Biochemist: The target is a YafQ family toxin from a type II toxin-antitoxin system of Gammaproteobacteria: MRTIERSSAFKKDWKRVLANPRHKQIESQLVPVLERLVQDLHLEDSLRDHGLVGNWNGYRECHIKPDLLLIYSVQIDGVLRLARIGSHSELF

The starting binder is a nanobody, numbered sequentially along its chain: DVQLQESGGGLVQAGGSLRLSCAASGSIRIFRNMGWWRQAPGKEREFVARIRYQLFTTLADSVKGRFTISIDSAENTLALQMNRLKPEDTAVYYCFAILSGDYWGQGTQVTVSS

The two are predicted to dock like this:
Amino acid sequence: MRTIERSSAFKKDWKRVLANPRHKQIESQLVPVLERLVQDLHLEDSLRDHGLVGNWNGYRECHIKPDLLLIYSVQIDGVLRLARIGSHSELF
Amino acid sequence: DVQLQESGGGLVQAGGSLRLSCAASGSIRIFRNMGWWRQAPGKEREFVARIRYQLFTTLADSVKGRFTISIDSAENTLALQMNRLKPEDTAVYYCFAILSGDYWGQGTQVTVSS
Repeated sequence: MRTIERSSAFKKDWKRVLANPRHKQIESQLVPVLERLVQDLHLEDSLRDHGLVGNWNGYRECHIKPDLLLIYSVQIDGVLRLARIGSHSELF
Repeated sequence: DVQLQESGGGLVQAGGSLRLSCAASGSIRIFRNMGWWRQAPGKEREFVARIRYQLFTTLADSVKGRFTISIDSAENTLALQMNRLKPEDTAVYYCFAILSGDYWGQGTQVTVSS
């Protein structure tokens, strides 16, 4: 079972998500994803989970919602690092 | 084996504040679910507050707006800030956490005098 770490950017992103009425159901959408990631289980295909490249090399992205992305890293030291959460325009 | 230890309980006048802390024998960040329950004399244990995955907080309706749950990474503790205390908040407060199983502390007494 992995421990969760949050980047400084994720903490700011998270406050924005919680304040957005469009995401009032975020707990039911994100908890199942976190449960699988901390156990090293594969994500469902509908989440379109994939590796990132370039400046994000070593990170992965999945779609919690069609325009709500989670950028994360599964690290060798047993950490699940949550890097960013937000829409495409907010993160890129 | 994980051990949880509560602190910060005591006697306080109505309208006052207390801050409870719960220390774990290991890193507090390993827990998927942590929180507080309380038991008043002659009553069943009741839910007070919970934080899941360090992200999702839930408070019982009876304490919303008065209590705040948080993780203090610097002190490696779970905290419960209790403001505007009422005599009805008098209870033994228990820390709980989930890892491979359920873990409970021994409890700390909070007494609110009118």

Where do they meet?

Structural biologist: On the target's N-terminal strand and neighboring helices. In the binder's CDR1, Arg29 forms a salt bridge with target Glu5. In CDR2, Arg52 pairs with target Glu27, Gln54 hydrogen-bonds to the backbone of target Ile4, and Tyr53, Leu55 and Phe56 lie against largely hydrophobic side chains. All structures and binding changes here are computed, not measured.

Biochemist: Replacements are always in the binder, so take the partners I name as the target's. The first trial is Ile30→Arg + Thr57→Lys. Ile30 rests on Thr3, and Thr57 has no steady partner. Is the variant predicted to outperform the start?

Structural biologist: Yes, it outperforms it and becomes the parent, the best design so far. Arg30 only grazes Thr3 and Lys57 has no lasting contact, so the contacts leave the gain unexplained.

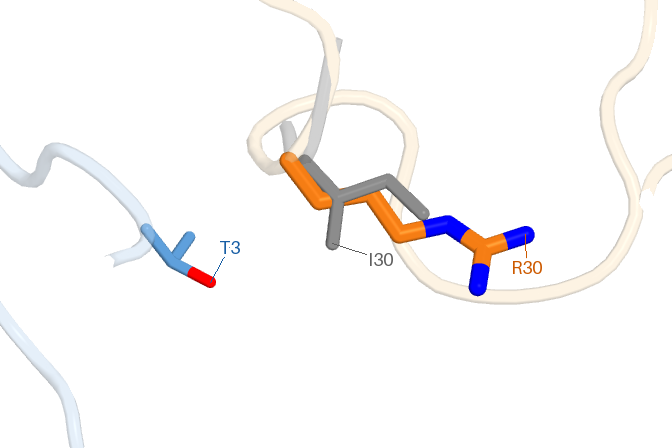
Ile30→Arg beside target Thr3, with the old side chain gray, the new one orange and target residues blue. Only one of the repeated predictions is pictured each time, with dashes for its possible hydrogen bonds; the discussion ignores those that don't recur across predictions.

Biochemist: Ser27→Asp + Tyr53→Met + Leu55→Ser + Phe56→Tyr. Ser27 brushes Thr3; Tyr53 covers Ile4, Leu34 and Glu35; Leu55 meets Arg6, Phe10 and Trp14; Phe56 lies against Trp14, Ile26, Glu27, Leu30 and Val31. Predicted binding up, down or flat?

Structural biologist: Sharply down, with no reliable pose. Shrinking a hydrophobic side chain and adding hydroxyls probably suits this greasy surface poorly, though no replacement is isolated.

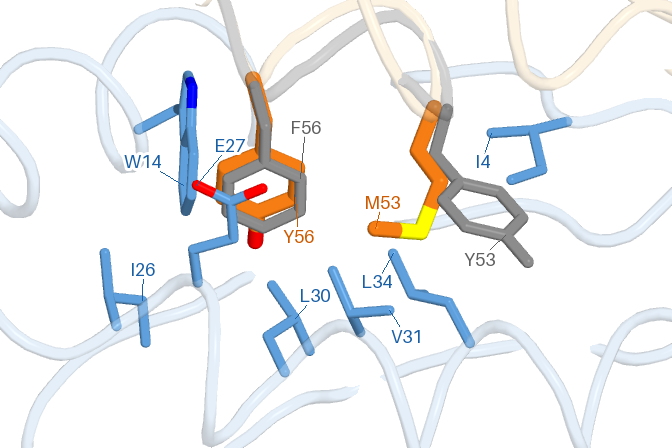
Tyr53→Met and Phe56→Tyr overlaid on the earlier pose, near target Ile4, Trp14 and Val31.

Biochemist: How would Phe56→Met + Gly101→Arg change the interaction? Phe56 spans Trp14 to Val31, while Gly101 in CDR3 has no steady contact.

Structural biologist: It would weaken it greatly, and the predicted placement becomes uncertain. Flexible methionine may substitute poorly for the ring, or losing glycine may disturb CDR3.

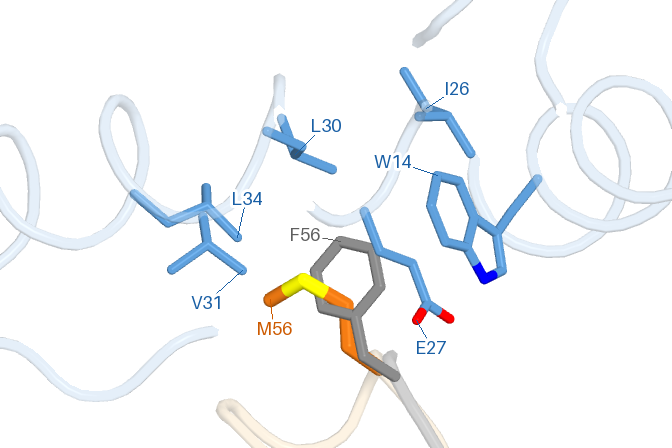
Phe56→Met with target Trp14, Leu30 and Val31.

Biochemist: Met34→Ile + Tyr53→Gly. Met34 has no regular partner, and Tyr53 sits on Ile4, Leu34 and Glu35. Does this beat the parent?

Structural biologist: No, it is predicted to fall far short, without a dependable pose. Glycine removes the ring and loosens the loop, which seems the likelier cause.

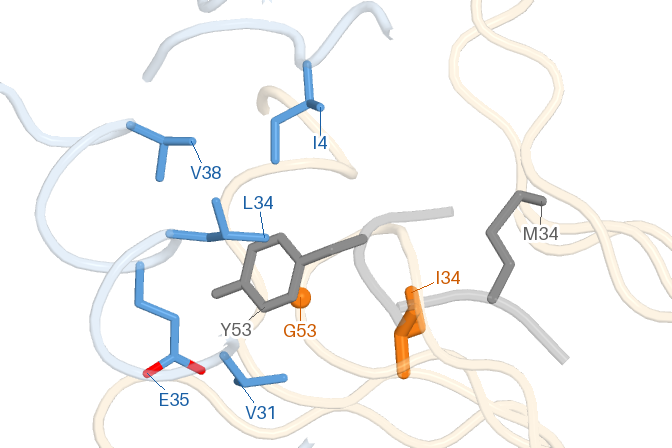
Tyr53→Gly and Met34→Ile with target Ile4, Leu34 and Glu35.

Biochemist: Arg32→Ser + Gln54→Asn + Leu55→Phe + Phe56→Met. Arg32 skims Met1, Gln54 bonds to the Ile4 backbone, and Leu55 and Phe56 share Trp14. Up, down or flat?

Structural biologist: Far down in the prediction, with no settled pose. Shorter asparagine might miss the backbone, but both hydrophobic neighbors change too.

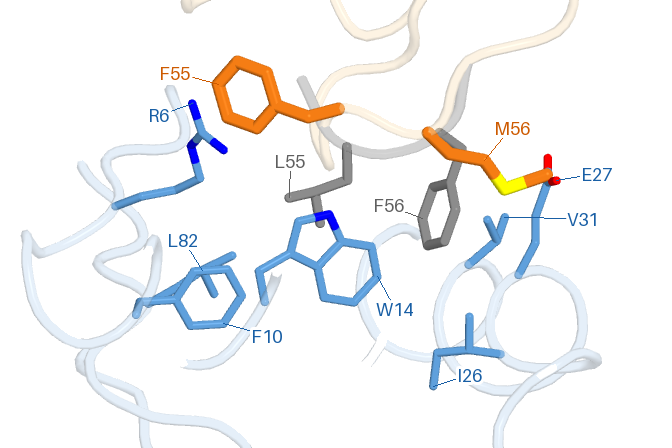
Phe56→Met and Leu55→Phe overlaid on the earlier pose, near target Phe10, Trp14 and Val31.

Biochemist: What would Arg52→Tyr + Gln54→Leu + Leu55→Tyr + Phe56→Tyr do? Arg52 pairs with Glu27 and touches Val31, Gln54 holds the Ile4 backbone, and the others flank Trp14.

Structural biologist: It would severely weaken predicted binding, leaving no credible pose. Tyrosine lacks arginine's charge and leucine's side chain cannot hydrogen-bond, so the polar anchoring probably suffers.

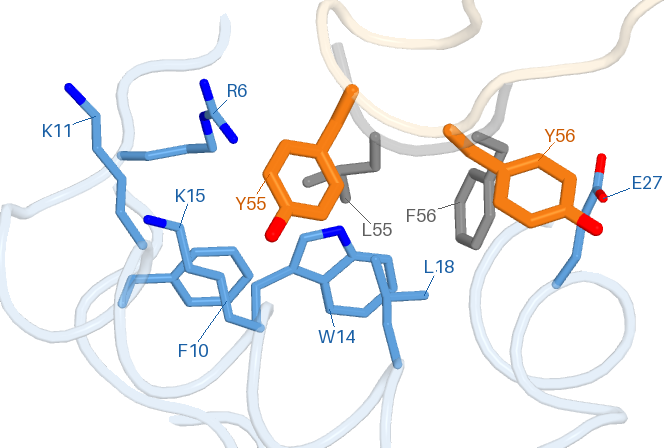
Phe56→Tyr and Leu55→Tyr overlaid on the earlier pose, near target Phe10, Trp14 and Glu27.

Biochemist: Arg29→Lys + Leu55→Val. Arg29 pairs with Glu5, and Leu55 contacts Arg6, Phe10 and Trp14. Is this an improvement?

Structural biologist: No, it is predicted to be much worse, and cannot be placed with confidence. Both replacements keep their chemical class but lose reach, which may matter at either position.

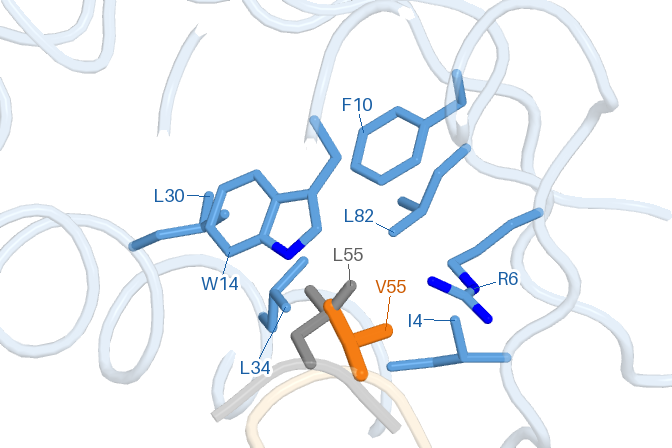
Leu55→Val with target Arg6, Phe10 and Trp14.

Biochemist: Arg29→Tyr + Leu55→Arg alters those same contacts. Which way does binding go?

Structural biologist: Steeply down, by prediction, again without a trustworthy pose. Glu5 loses its countercharge, and a positive charge would land among hydrophobic residues beside target Arg6. Either could be costly.

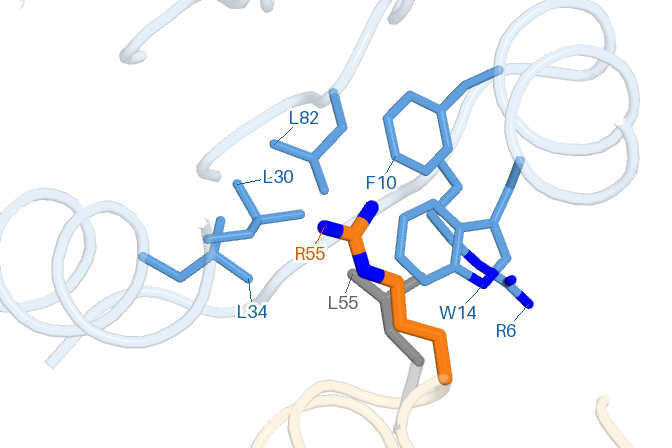
Leu55→Arg overlaid on the earlier pose, near target Arg6, Phe10 and Trp14.

Biochemist: How would Arg32→Ala + Leu55→Met affect things? Arg32 just reaches Met1, and Leu55 leans on Arg6, Phe10 and Trp14.

Structural biologist: It would strengthen predicted binding, so this is the new parent. Ala32 makes no steady contact, and Met55 keeps leucine's partners. Its longer, flexible chain may fit them better, though Ala32 could contribute.

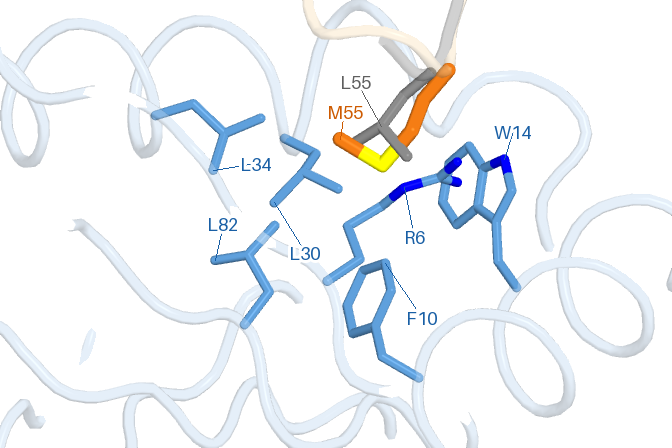
Leu55→Met with target Arg6, Phe10 and Trp14.

Biochemist: Phe31→Leu + Met55→Phe. Phe31 has no stable contact, and Met55 meets Arg6, Phe10 and Trp14. Does this outperform the parent?

Structural biologist: No, it is predicted to underperform. Leu31 stays off the target, while Phe55 additionally reaches Leu34 and Leu82. Binder Phe56 gains Leu34 as Tyr53 loses it, so the neighboring rings may be jostling.

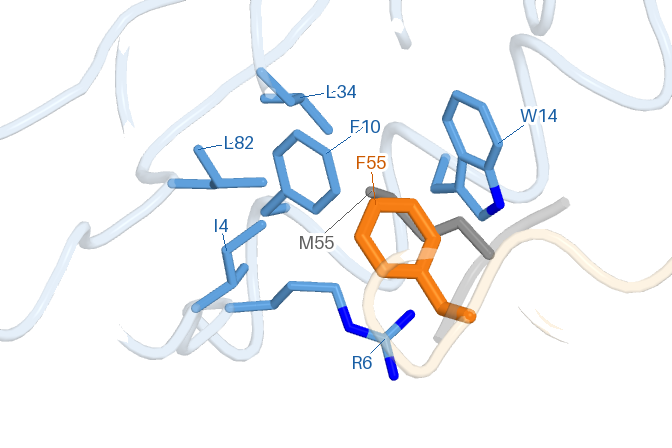
Met55→Phe with target Trp14, Leu34 and Leu82.

Biochemist: Arg29→Thr + Arg52→Ser + Met55→Leu + Thr58→Val. Arg29 pairs with Glu5; Arg52 pairs with Glu27 and Glu35 and touches Val31; Met55 meets Arg6, Phe10 and Trp14; Thr58 grazes Glu27. Up, down or flat?

Structural biologist: Far down, as modelled. Thr29 only brushes Thr3 and Ile4, Ser52 disengages, Leu55 loses Arg6, and Val58 still grazes Glu27. The missing salt bridges are the likeliest explanation.

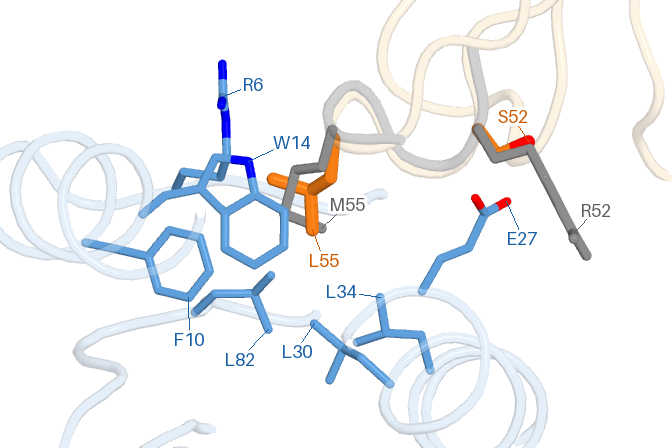
Met55→Leu and Arg52→Ser with target Phe10, Trp14 and Glu27.

Biochemist: What would Phe56→Leu + Thr58→Ser do? Phe56 covers Trp14, Ile26, Glu27, Leu30 and Val31, and Thr58 skims Glu27.

Structural biologist: It would weaken predicted binding considerably. Leu56 loses Ile26 and Leu30, and binder Met55 leaves Trp14. Ser58 hydrogen-bonds to Glu27 and Tyr53 gains Val38, but Arg52's bridge to Glu27 disappears. The new contacts apparently cannot offset the losses.

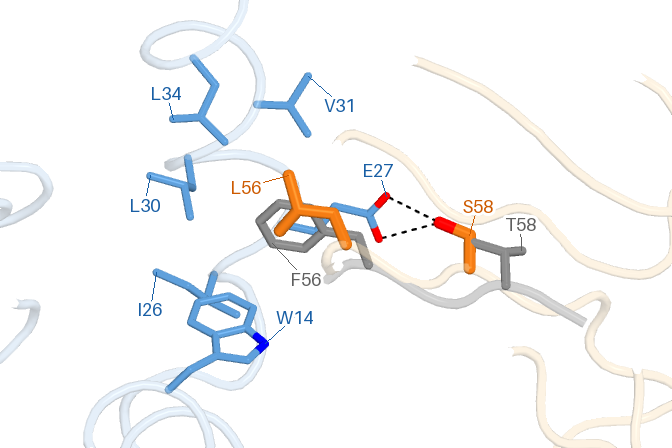
Phe56→Leu and Thr58→Ser with target Trp14, Glu27 and Leu30.

Biochemist: Tyr53→Phe + Met55→Phe. Tyr53 touches Ile4, Val31, Leu34 and Glu35, and Met55 touches Arg6, Phe10 and Trp14. Better than the parent?

Structural biologist: No, worse in the prediction. Phe53 adds Val38, Phe55 adds Leu34 and Leu82, and Phe56 gains Leu34. Broader contact doesn't explain a decline, but crowding or the lost hydroxyl might.

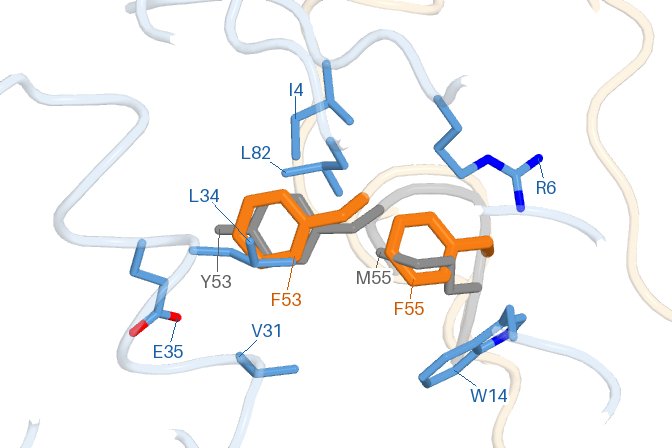
Met55→Phe and Tyr53→Phe with target Trp14, Leu34 and Leu82.

Biochemist: Asn33→Glu + Thr58→Lys. Asn33 has no steady partner, and Thr58 lightly touches Glu27. Up, down or flat?

Structural biologist: Predicted binding goes up, and both are carried forward. Neither new residue holds a contact, although binder Leu99 now rests on Met1. Lysine near acidic Glu27 could help electrostatically, but that is conjecture.

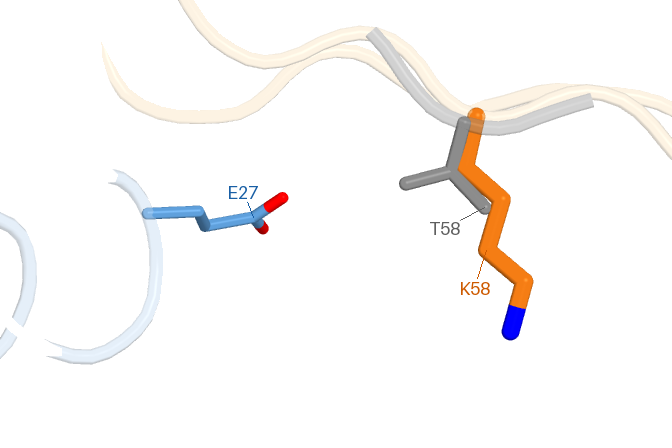
Thr58→Lys near target Glu27.

Biochemist: How would Tyr53→Phe + Phe56→Ile change the interaction? Tyr53 now touches Ile4, Val31 and Leu34, and Phe56 still spans Trp14 to Val31.

Structural biologist: The prediction is a large weakening. Phe53 trades Val31 for Glu35 and Val38, and Ile56 loses Ile26. Binder Arg50 and Arg52 both lose salt bridges to Glu27, and Leu99 leaves Met1. The loop may have shifted at the expense of its charge pairing.

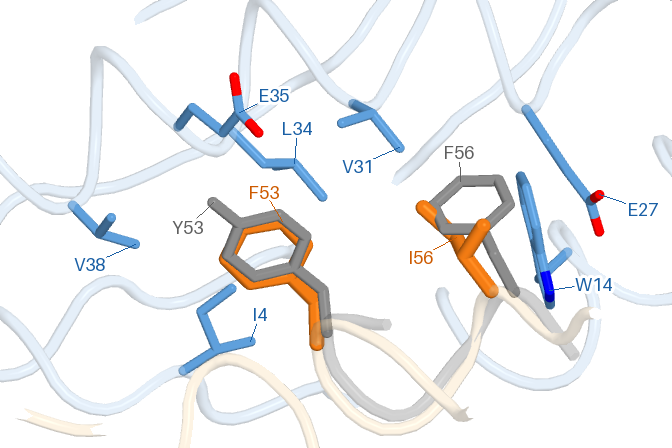
Phe56→Ile and Tyr53→Phe with target Trp14, Glu27 and Val38.

Biochemist: Ser27→Tyr + Arg30→Tyr + Met55→Leu + Phe56→Leu. Ser27 grazes Thr3, Arg30 skims Met1 through Thr3, and Met55 and Phe56 flank Trp14. Does this outperform the parent?

Structural biologist: No, it is predicted to do far worse, with no convincing pose. The leucines may underfill the hydrophobic patch, though the tyrosines could also disturb CDR1.

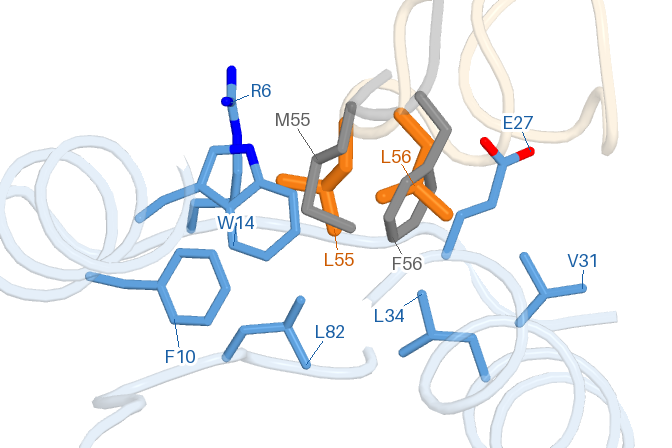
Phe56→Leu and Met55→Leu overlaid on the earlier pose, near target Phe10, Trp14 and Val31.

Biochemist: Ile28→Val + Phe31→Leu + Met55→Phe + Leu99→Arg. Ile28 and Phe31 lack steady partners, Met55 meets Arg6, Phe10 and Trp14, and Leu99 touches Met1. Up, down or flat?

Structural biologist: Down, in the model. Val28 and Arg99 hold no contacts, Leu31 grazes Met1, and Arg30 bonds to Met1's backbone. Phe55 again reaches Leu34 and Leu82, while Tyr53 loses Leu34 and Phe56 exchanges Ile26 for Leu34. That again suggests competition between rings.

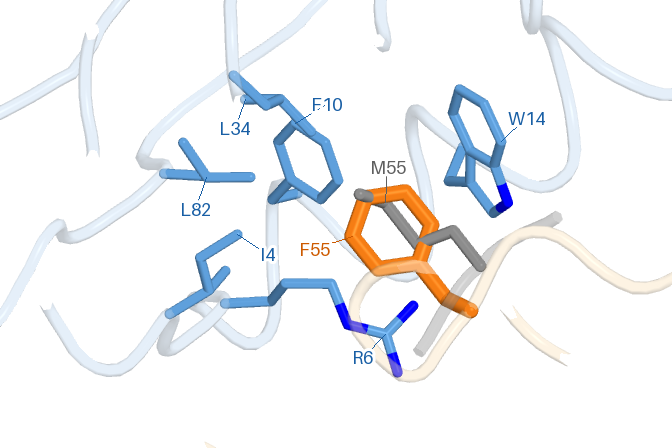
Met55→Phe with target Phe10, Leu34 and Leu82.

Biochemist: What would Met55→Phe + Phe56→Ile + Ile98→Arg + Leu99→Arg do? Met55 and Phe56 have their usual partners around Trp14, Ile98 has none, and Leu99 touches Met1.

Structural biologist: It would strengthen predicted binding, giving a new parent. Phe55 adds Leu30, Leu34 and Leu82, and Ile56 keeps all its predecessor's partners but Ile26. Arg52 takes over Val31 from Tyr53. Smaller isoleucine may make room for the ring at 55, though the new arginines, despite having no steady contacts, could contribute.

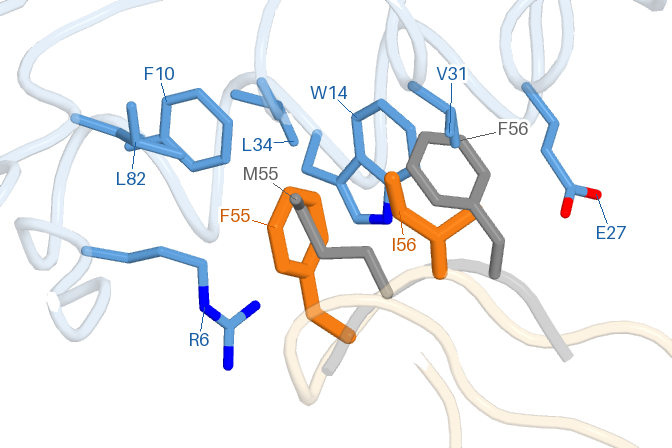
Met55→Phe and Phe56→Ile with target Trp14, Val31 and Leu82.

Biochemist: Phe55→Val + Lys58→Asn. Phe55 touches Arg6, Phe10, Trp14, Leu30, Leu34 and Leu82, and Lys58 brushes Glu27. Is this better?

Structural biologist: No, it is predicted to be much worse. Val55 gains a backbone hydrogen bond with Trp14 but loses Arg6, Leu30 and Leu82. Asn58 makes no steady contact, and although Ala32 picks up Met1, Arg50's bridge to Glu27 goes. Valine probably leaves the pocket underfilled.

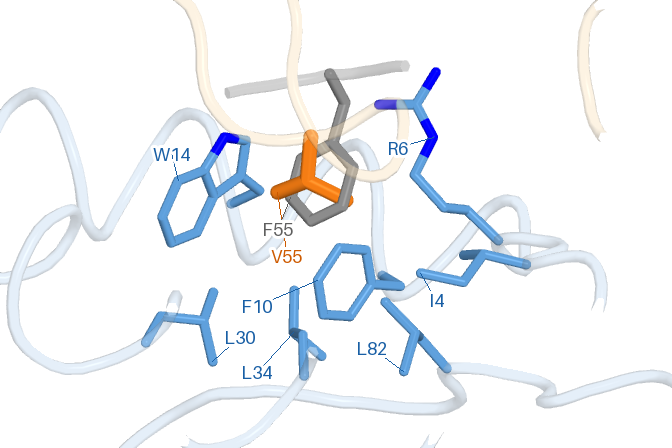
Phe55→Val with target Trp14, Leu30 and Leu82.

Biochemist: Which design is best overall?

Structural biologist: The one carrying Ile30→Arg + Arg32→Ala + Asn33→Glu + Leu55→Phe + Phe56→Ile + Thr57→Lys + Thr58→Lys + Ile98→Arg + Leu99→Arg. It has a confidently modelled interface and is predicted to bind far better than the start.

Its sequence is: DVQLQESGGGLVQAGGSLRLSCAASGSIRRFAEMGWWRQAPGKEREFVARIRYQFIKKLADSVKGRFTISIDSAENTLALQMNRLKPEDTAVYYCFARRSGDYWGQGTQVTVSS

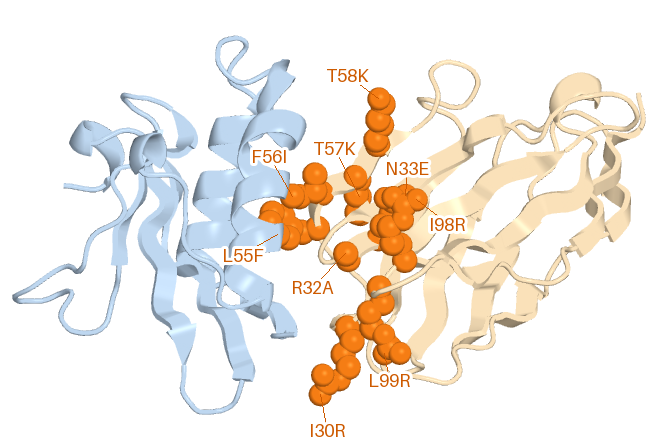
The final complex, with the target pale blue, the binder pale orange and side chains that differ from the start as orange spheres.

Biochemist: What does this target want from a binder?

Structural biologist: The predictions favor a hydrophobic CDR2 bordered by positive charge. That means arginine at binder position 29 for target Glu5, arginines at 50 and 52 for Glu27, tyrosine at 53 over Ile4, Leu34, Glu35 and Val38, and glutamine at 54 for the Ile4 backbone.

Positions 55 and 56 seem best chosen together, as methionine with phenylalanine or, in the best design, phenylalanine with isoleucine, filling the surface around target Phe10, Trp14, Leu30 and Val31. The predictions disfavor small or charged residues at 55, phenylalanine at both 55 and 56, and changes that cost the salt bridges. Since the replacements always came in groups, each preference remains an inference.